Student: The target is a DUF930 domain-containing protein from an unclassified Escherichia, possibly just one domain of it.

Target sequence: MITARLLFTGALILPTISFSSVLTTQQKNYLEEIMTTQISNEQDRTVIKNEWTEAHQIAEFLCRPVATTVIQRQESLVEKVILSDGEQNTLILHSPIRLTGNGQYLISGEKWIPFYFRCDLSSITGKVTRFVIDHHTPFPHRNAVLQ

Starting minibinder, 94 residues: MEEKVRRAKRALRRILERYVNDDNPYLRRAARRALKALRSARTLEEADRILRRIAIALILYSDDESEVVKLLKSNPSADLLEAFIRVFEEEEAR

Where is the site?

Tutor: It spans a nonpolar patch (target I39, V47, I48, W52, F61), nearby acids, and a stretch from K80 to E87 beside W112. Every structure and every gain, loss or tie here is computed, not measured. Mutations are the binder's, and each round builds on the best design so far, the incumbent.

Student: Round one is P25->D. In helix 2, P25 rests against target Q104.

Tutor: It is predicted to be strongly deleterious, leaving no reliable pose. A new acid near target D85 and E87 may be repelled.

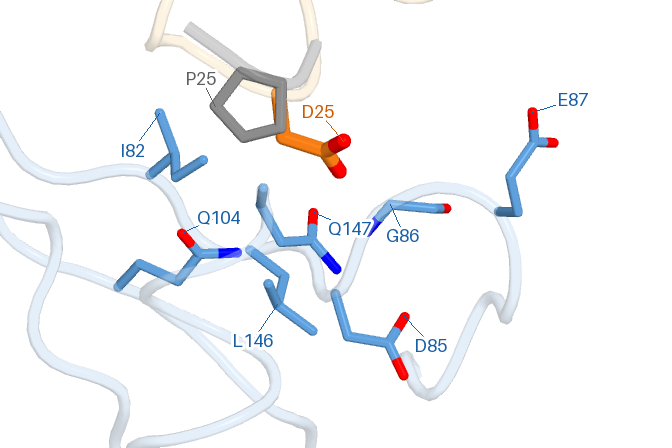
P25->D near target I82, D85, E87 and Q104, with the old side chain gray, the new orange and the target blue. Only one of the repeated predictions is pictured each time, with dashes for its possible hydrogen bonds; the text counts only contacts that most of the models share.

Student: What about P25->M with R52->Q? In helix 3, R52 hydrogen-bonds to target Q43 and pairs with D44.

Tutor: The prediction is again strongly deleterious, with no settled placement. Methionine may be too long, and glutamine cannot form a salt bridge; either could be responsible.

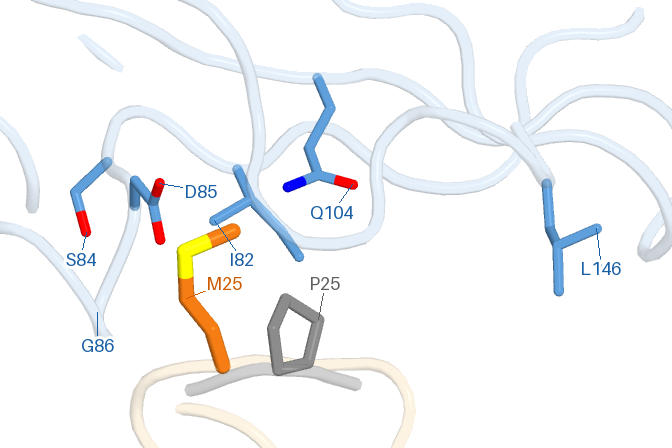
P25->M near target I82, S84 and Q104.

Student: And I56->L? This helix 3 residue nestles among target D44, V47, I48 and W52.

Tutor: That is predicted to be deleterious, and the pose becomes uncertain. Leucine is equally large and nonpolar, so the patch probably prefers isoleucine's branching.

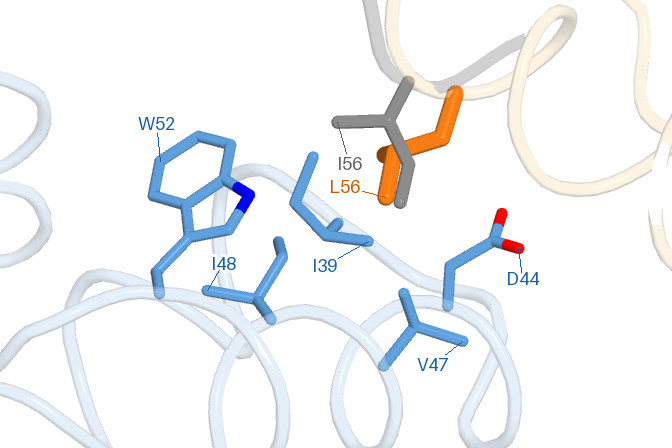
I56->L among target V47, I48 and W52.

Student: Next come two loop mutations, N21->D and N75->A. N21 has no lasting contact; N75 hydrogen-bonds to target N41 and D44.

Tutor: The pair is predicted to be strongly beneficial and becomes the incumbent. D21 still has no regular partner, while A75 keeps the backbone bond to N41 but loses D44. Binder R52 gains a bond to target N41, and binder Y61 reaches target R64. The interface may settle better, but neither mutation can be credited alone.

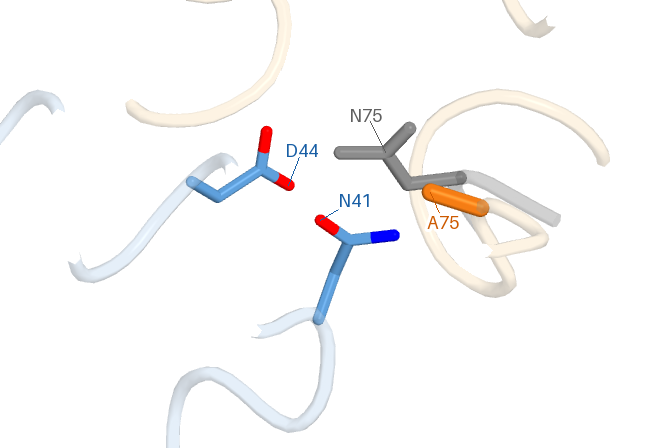
N75->A beside target N41 and D44.

Student: What does D23->P do? This loop residue's backbone hydrogen-bonds to target W112.

Tutor: Proline is predicted to be strongly deleterious. It only grazes W112, and binder R52 and Y61 lose some packing. Its ring probably restricts the loop's shape.

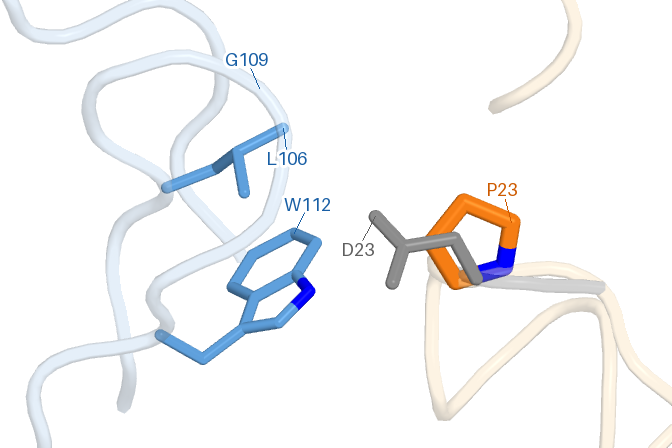
D23->P near target L106, G109 and W112.

Student: And D23->I, at that same W112 contact?

Tutor: It too is predicted to be strongly deleterious. Isoleucine merely brushes the target, the backbone bond disappears, and binder Y26 loses packing. Branching close to the backbone may also strain this loop.

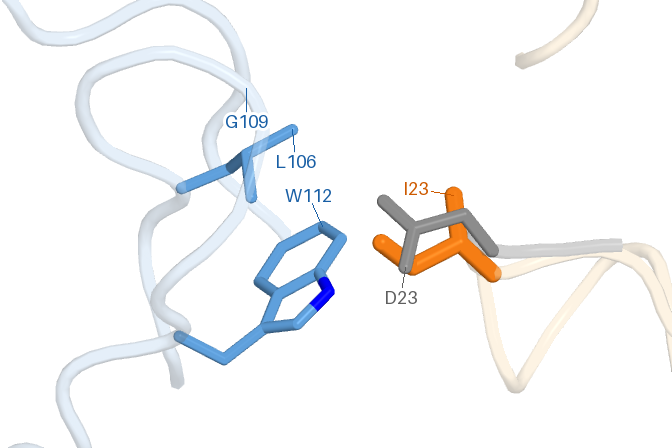
D23->I near target L106, G109 and W112.

Student: Now R52->M with R53->T. R52 engages target N41, Q43, D44 and V47; R53 pairs with target E51.

Tutor: A strongly deleterious effect is predicted, with no dependable pose. Removing both positive charges from an acidic surface is the likely cause, though their shares are unknown.

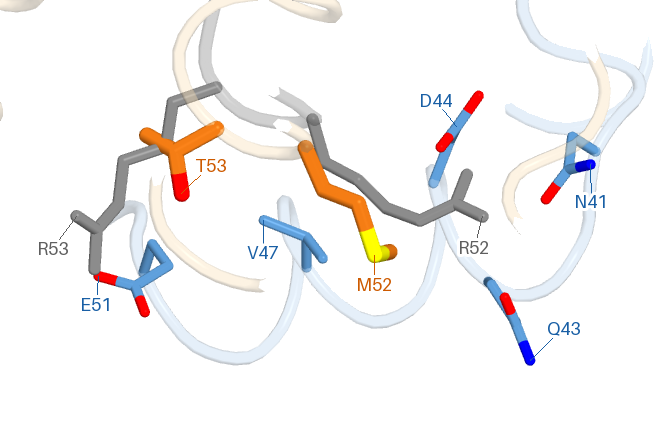
R52->M and R53->T facing target Q43, D44 and E51.

Student: How about R33->H? In the incumbent, this helix 2 arginine forms a salt bridge with target E87.

Tutor: It is predicted to be strongly deleterious. H33 holds no lasting contact, probably because histidine is shorter and mostly uncharged.

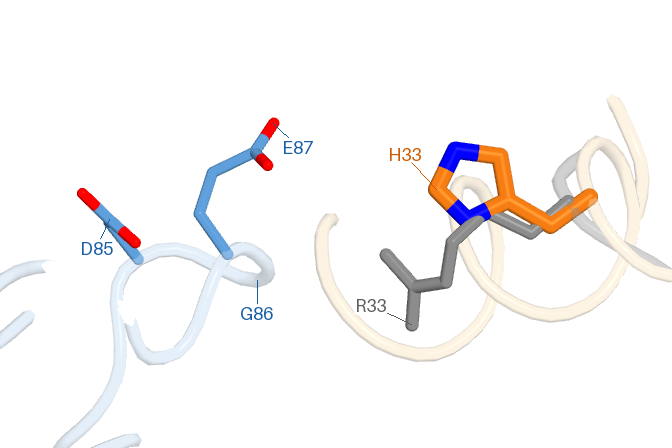
R33->H near target G86 and E87.

Student: Then R53->D with I59->V? R53 pairs with target E51, and I59, also in helix 3, leans on target I39.

Tutor: Together they are predicted to be strongly deleterious, and no clear pose emerges. Aspartate may repel E51, while valine offers I39 less surface; the effects cannot be separated.

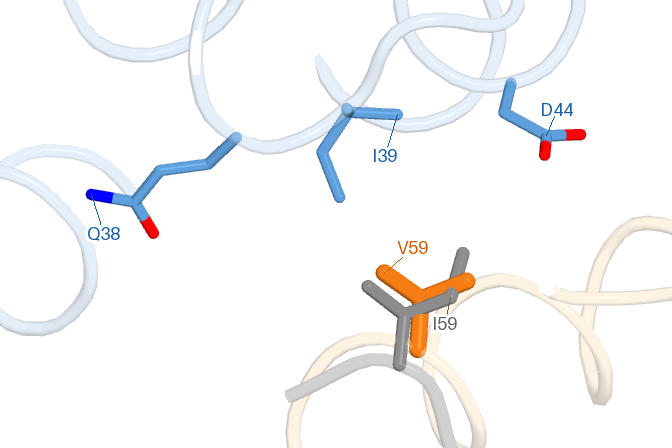
I59->V near target Q38, I39 and D44.

Student: What of N24->D? This loop asparagine lies against target W112.

Tutor: This one is predicted to be beneficial and is carried forward. D24 keeps that packing and forms a salt bridge with target K80, which binder D63 gives up. Adding charge without changing shape probably supplies a better-placed partner for the lysine.

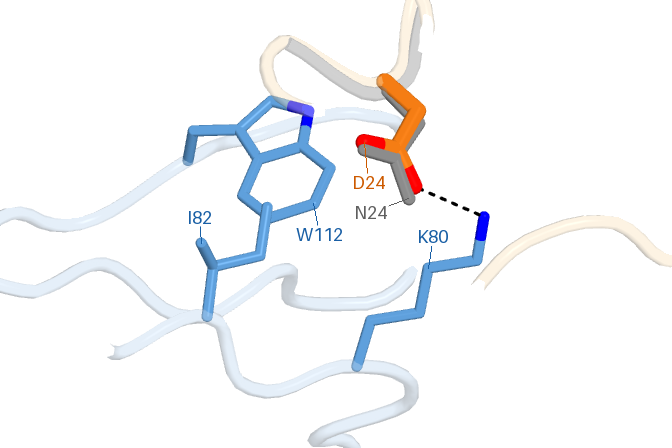
N24->D beside target K80, I82 and W112.

Student: Next is R49->L with A75->S. R49, in helix 3, pairs with target E51; A75 contacts target N41.

Tutor: The prediction is beneficial, so both join the incumbent. L49 trades the salt bridge for packing on target V47, while binder R53 still serves E51. S75 keeps N41 and restores a hydrogen bond to target D44. Either the nonpolar contact or the small hydroxyl could explain the gain.

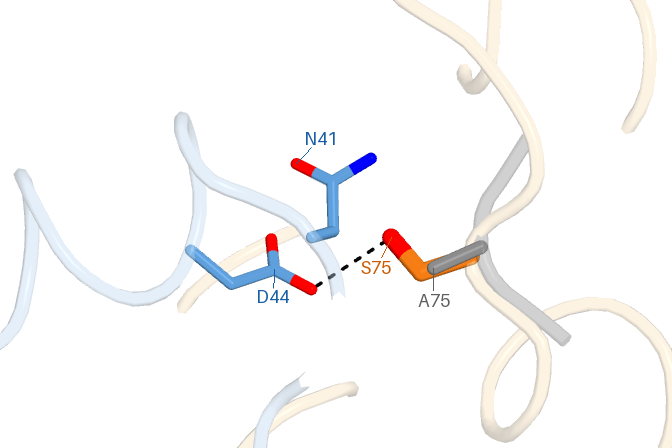
A75->S beside target N41 and D44.

Student: And D23->H with R29->T? D23 has its backbone bond to target W112; R29, in helix 2, pairs with target D85 and E87.

Tutor: They are predicted to be neutral, so the incumbent stays. H23 keeps the backbone bond, packs against W112 and adds hydrogen bonds, unlike proline or isoleucine. T29 loses both salt bridges but bonds to D85's backbone. Gains and losses may cancel.

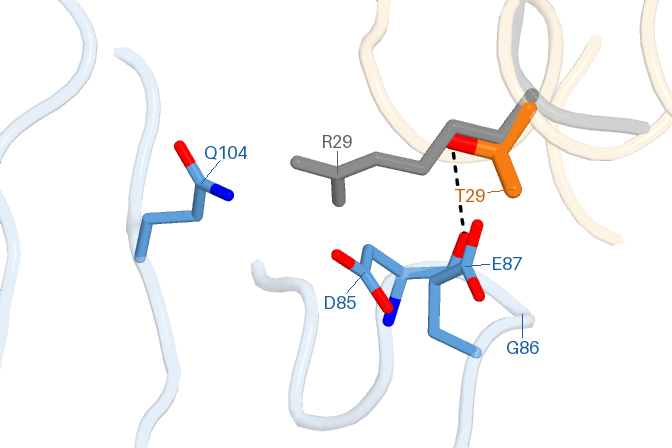
R29->T near target D85, G86 and E87.

Student: What about D24->T with Y61->A? D24 contacts target K80 and W112. Y61, in helix 3, hydrogen-bonds to target E60 and packs against R64 and I82.

Tutor: This combination is predicted to be strongly deleterious. T24 loses the salt bridge, A61 retains only a backbone bond to K80, and binder L60 loses some packing. Both the missing charge and the missing ring plausibly matter.

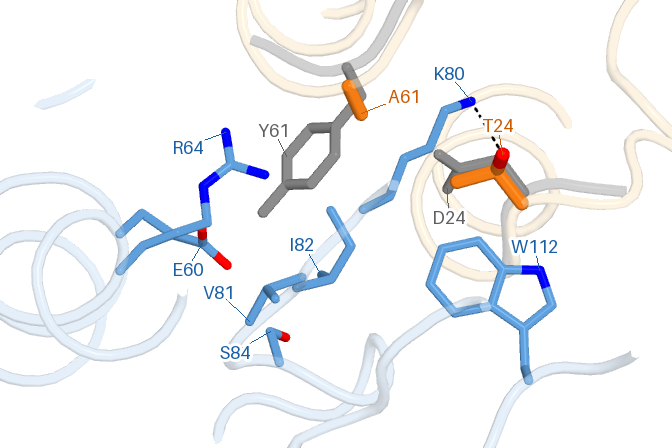
Y61->A and D24->T near target E60, R64, K80 and W112.

Student: And P25->V with Y61->H? P25 now touches target I82 and W112, and Y61 has the contacts just described.

Tutor: A neutral result is predicted, and neither is kept. V25 still meets I82, and H61 preserves the E60 bond and R64 packing, although the binder's backbone bond to W112 goes. A compact nonpolar residue at 25 and a polar ring at 61 seem adequate.

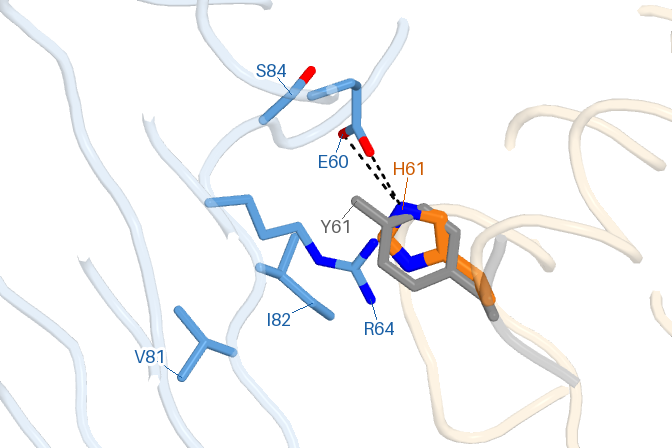
Y61->H near target E60, R64 and I82.

Student: Now D24->E with Y26->H. D24 pairs with target K80; Y26, in helix 2, lies against target I82 and S84.

Tutor: The pair is predicted to be deleterious. H26 keeps its packing and adds hydrogen bonds to S84, but E24 loses the salt bridge and W112. Glutamate may be too long, though histidine could share the blame.

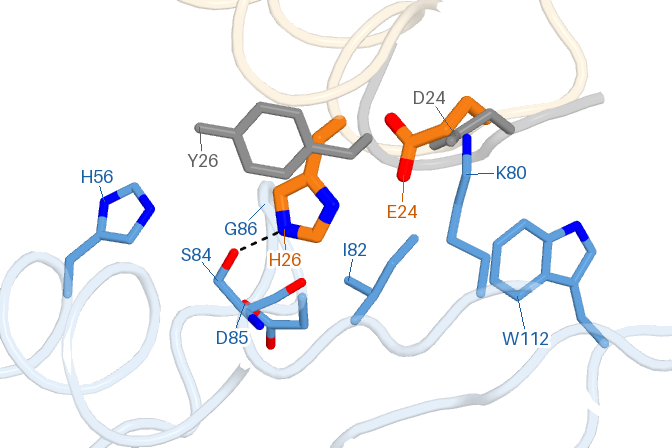
Y26->H and D24->E near target K80, I82, S84 and W112.

Student: What does L60->Y do? In helix 3, L60 sits among target I39, W52, E60 and F61.

Tutor: It is predicted to be strongly deleterious, without a credible pose. Tyrosine is probably too bulky and polar for this pocket.

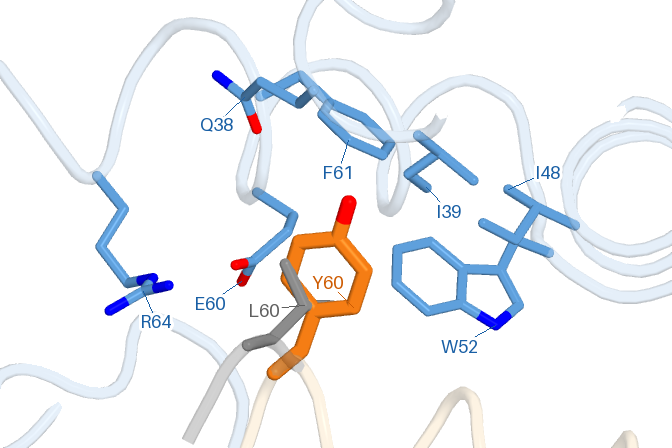
L60->Y among target I39, W52, E60 and F61.

Student: And I56->D with S75->K? I56 occupies the target's nonpolar patch; S75 bonds to target N41 and D44.

Tutor: These are predicted to be strongly deleterious, with no trustworthy placement. Burying an acid beside D44 is probably costly, and lysine may crowd a spot that accommodates smaller residues.

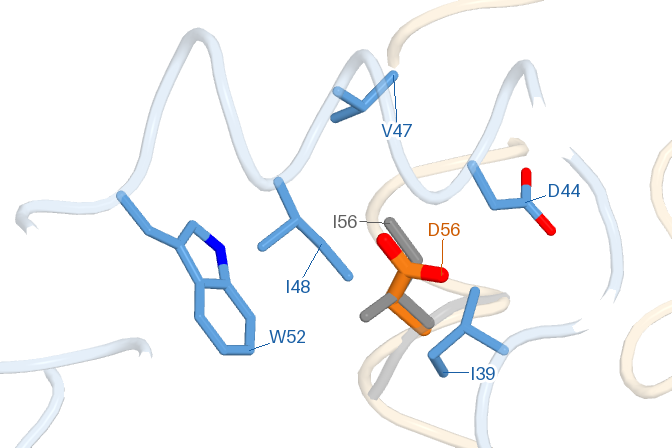
I56->D, overlaid on the incumbent's pose, near target D44, V47, I48 and W52.

Student: Which design is best overall?

Tutor: The one carrying N21->D, N24->D, R49->L and N75->S. It is predicted to be far better than the start, with a confidently modelled interface.

Its sequence: MEEKVRRAKRALRRILERYVDDDDPYLRRAARRALKALRSARTLEEADLILRRIAIALILYSDDESEVVKLLKSSPSADLLEAFIRVFEEEEAR

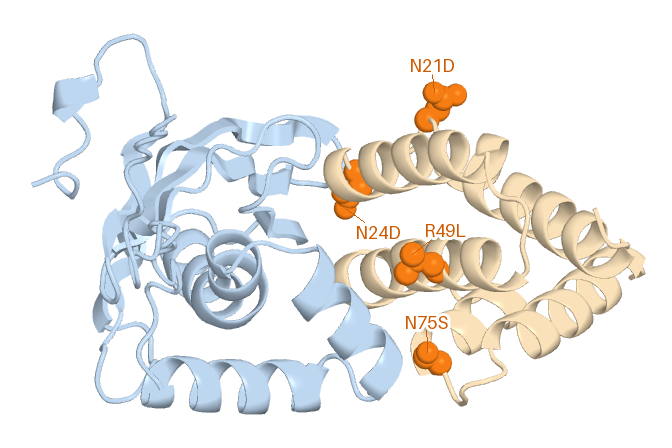
The final complex, target pale blue and binder pale orange, with side chains that differ from the start as orange spheres.

Student: So what does this target want from a binder?

Tutor: The predictions favor closely fitted nonpolar side chains on helix 3: I56 and L60 in the patch around target W52, flanked by L49 and I59. Around them, they favor binder R52, R53 and R33 facing target D44, E51 and the G86 and E87 loop, and a short acid at 24 for target K80. Binder position 61 suits a hydrogen-bonding ring, 25 a compact nonpolar residue, and 75 a small one, with Y26 lying against target I82. They disfavor proline or isoleucine at 23, reshaping or enlarging the nonpolar anchors, and acids facing the target's acidic surfaces. Preferences drawn only from paired mutations remain tentative.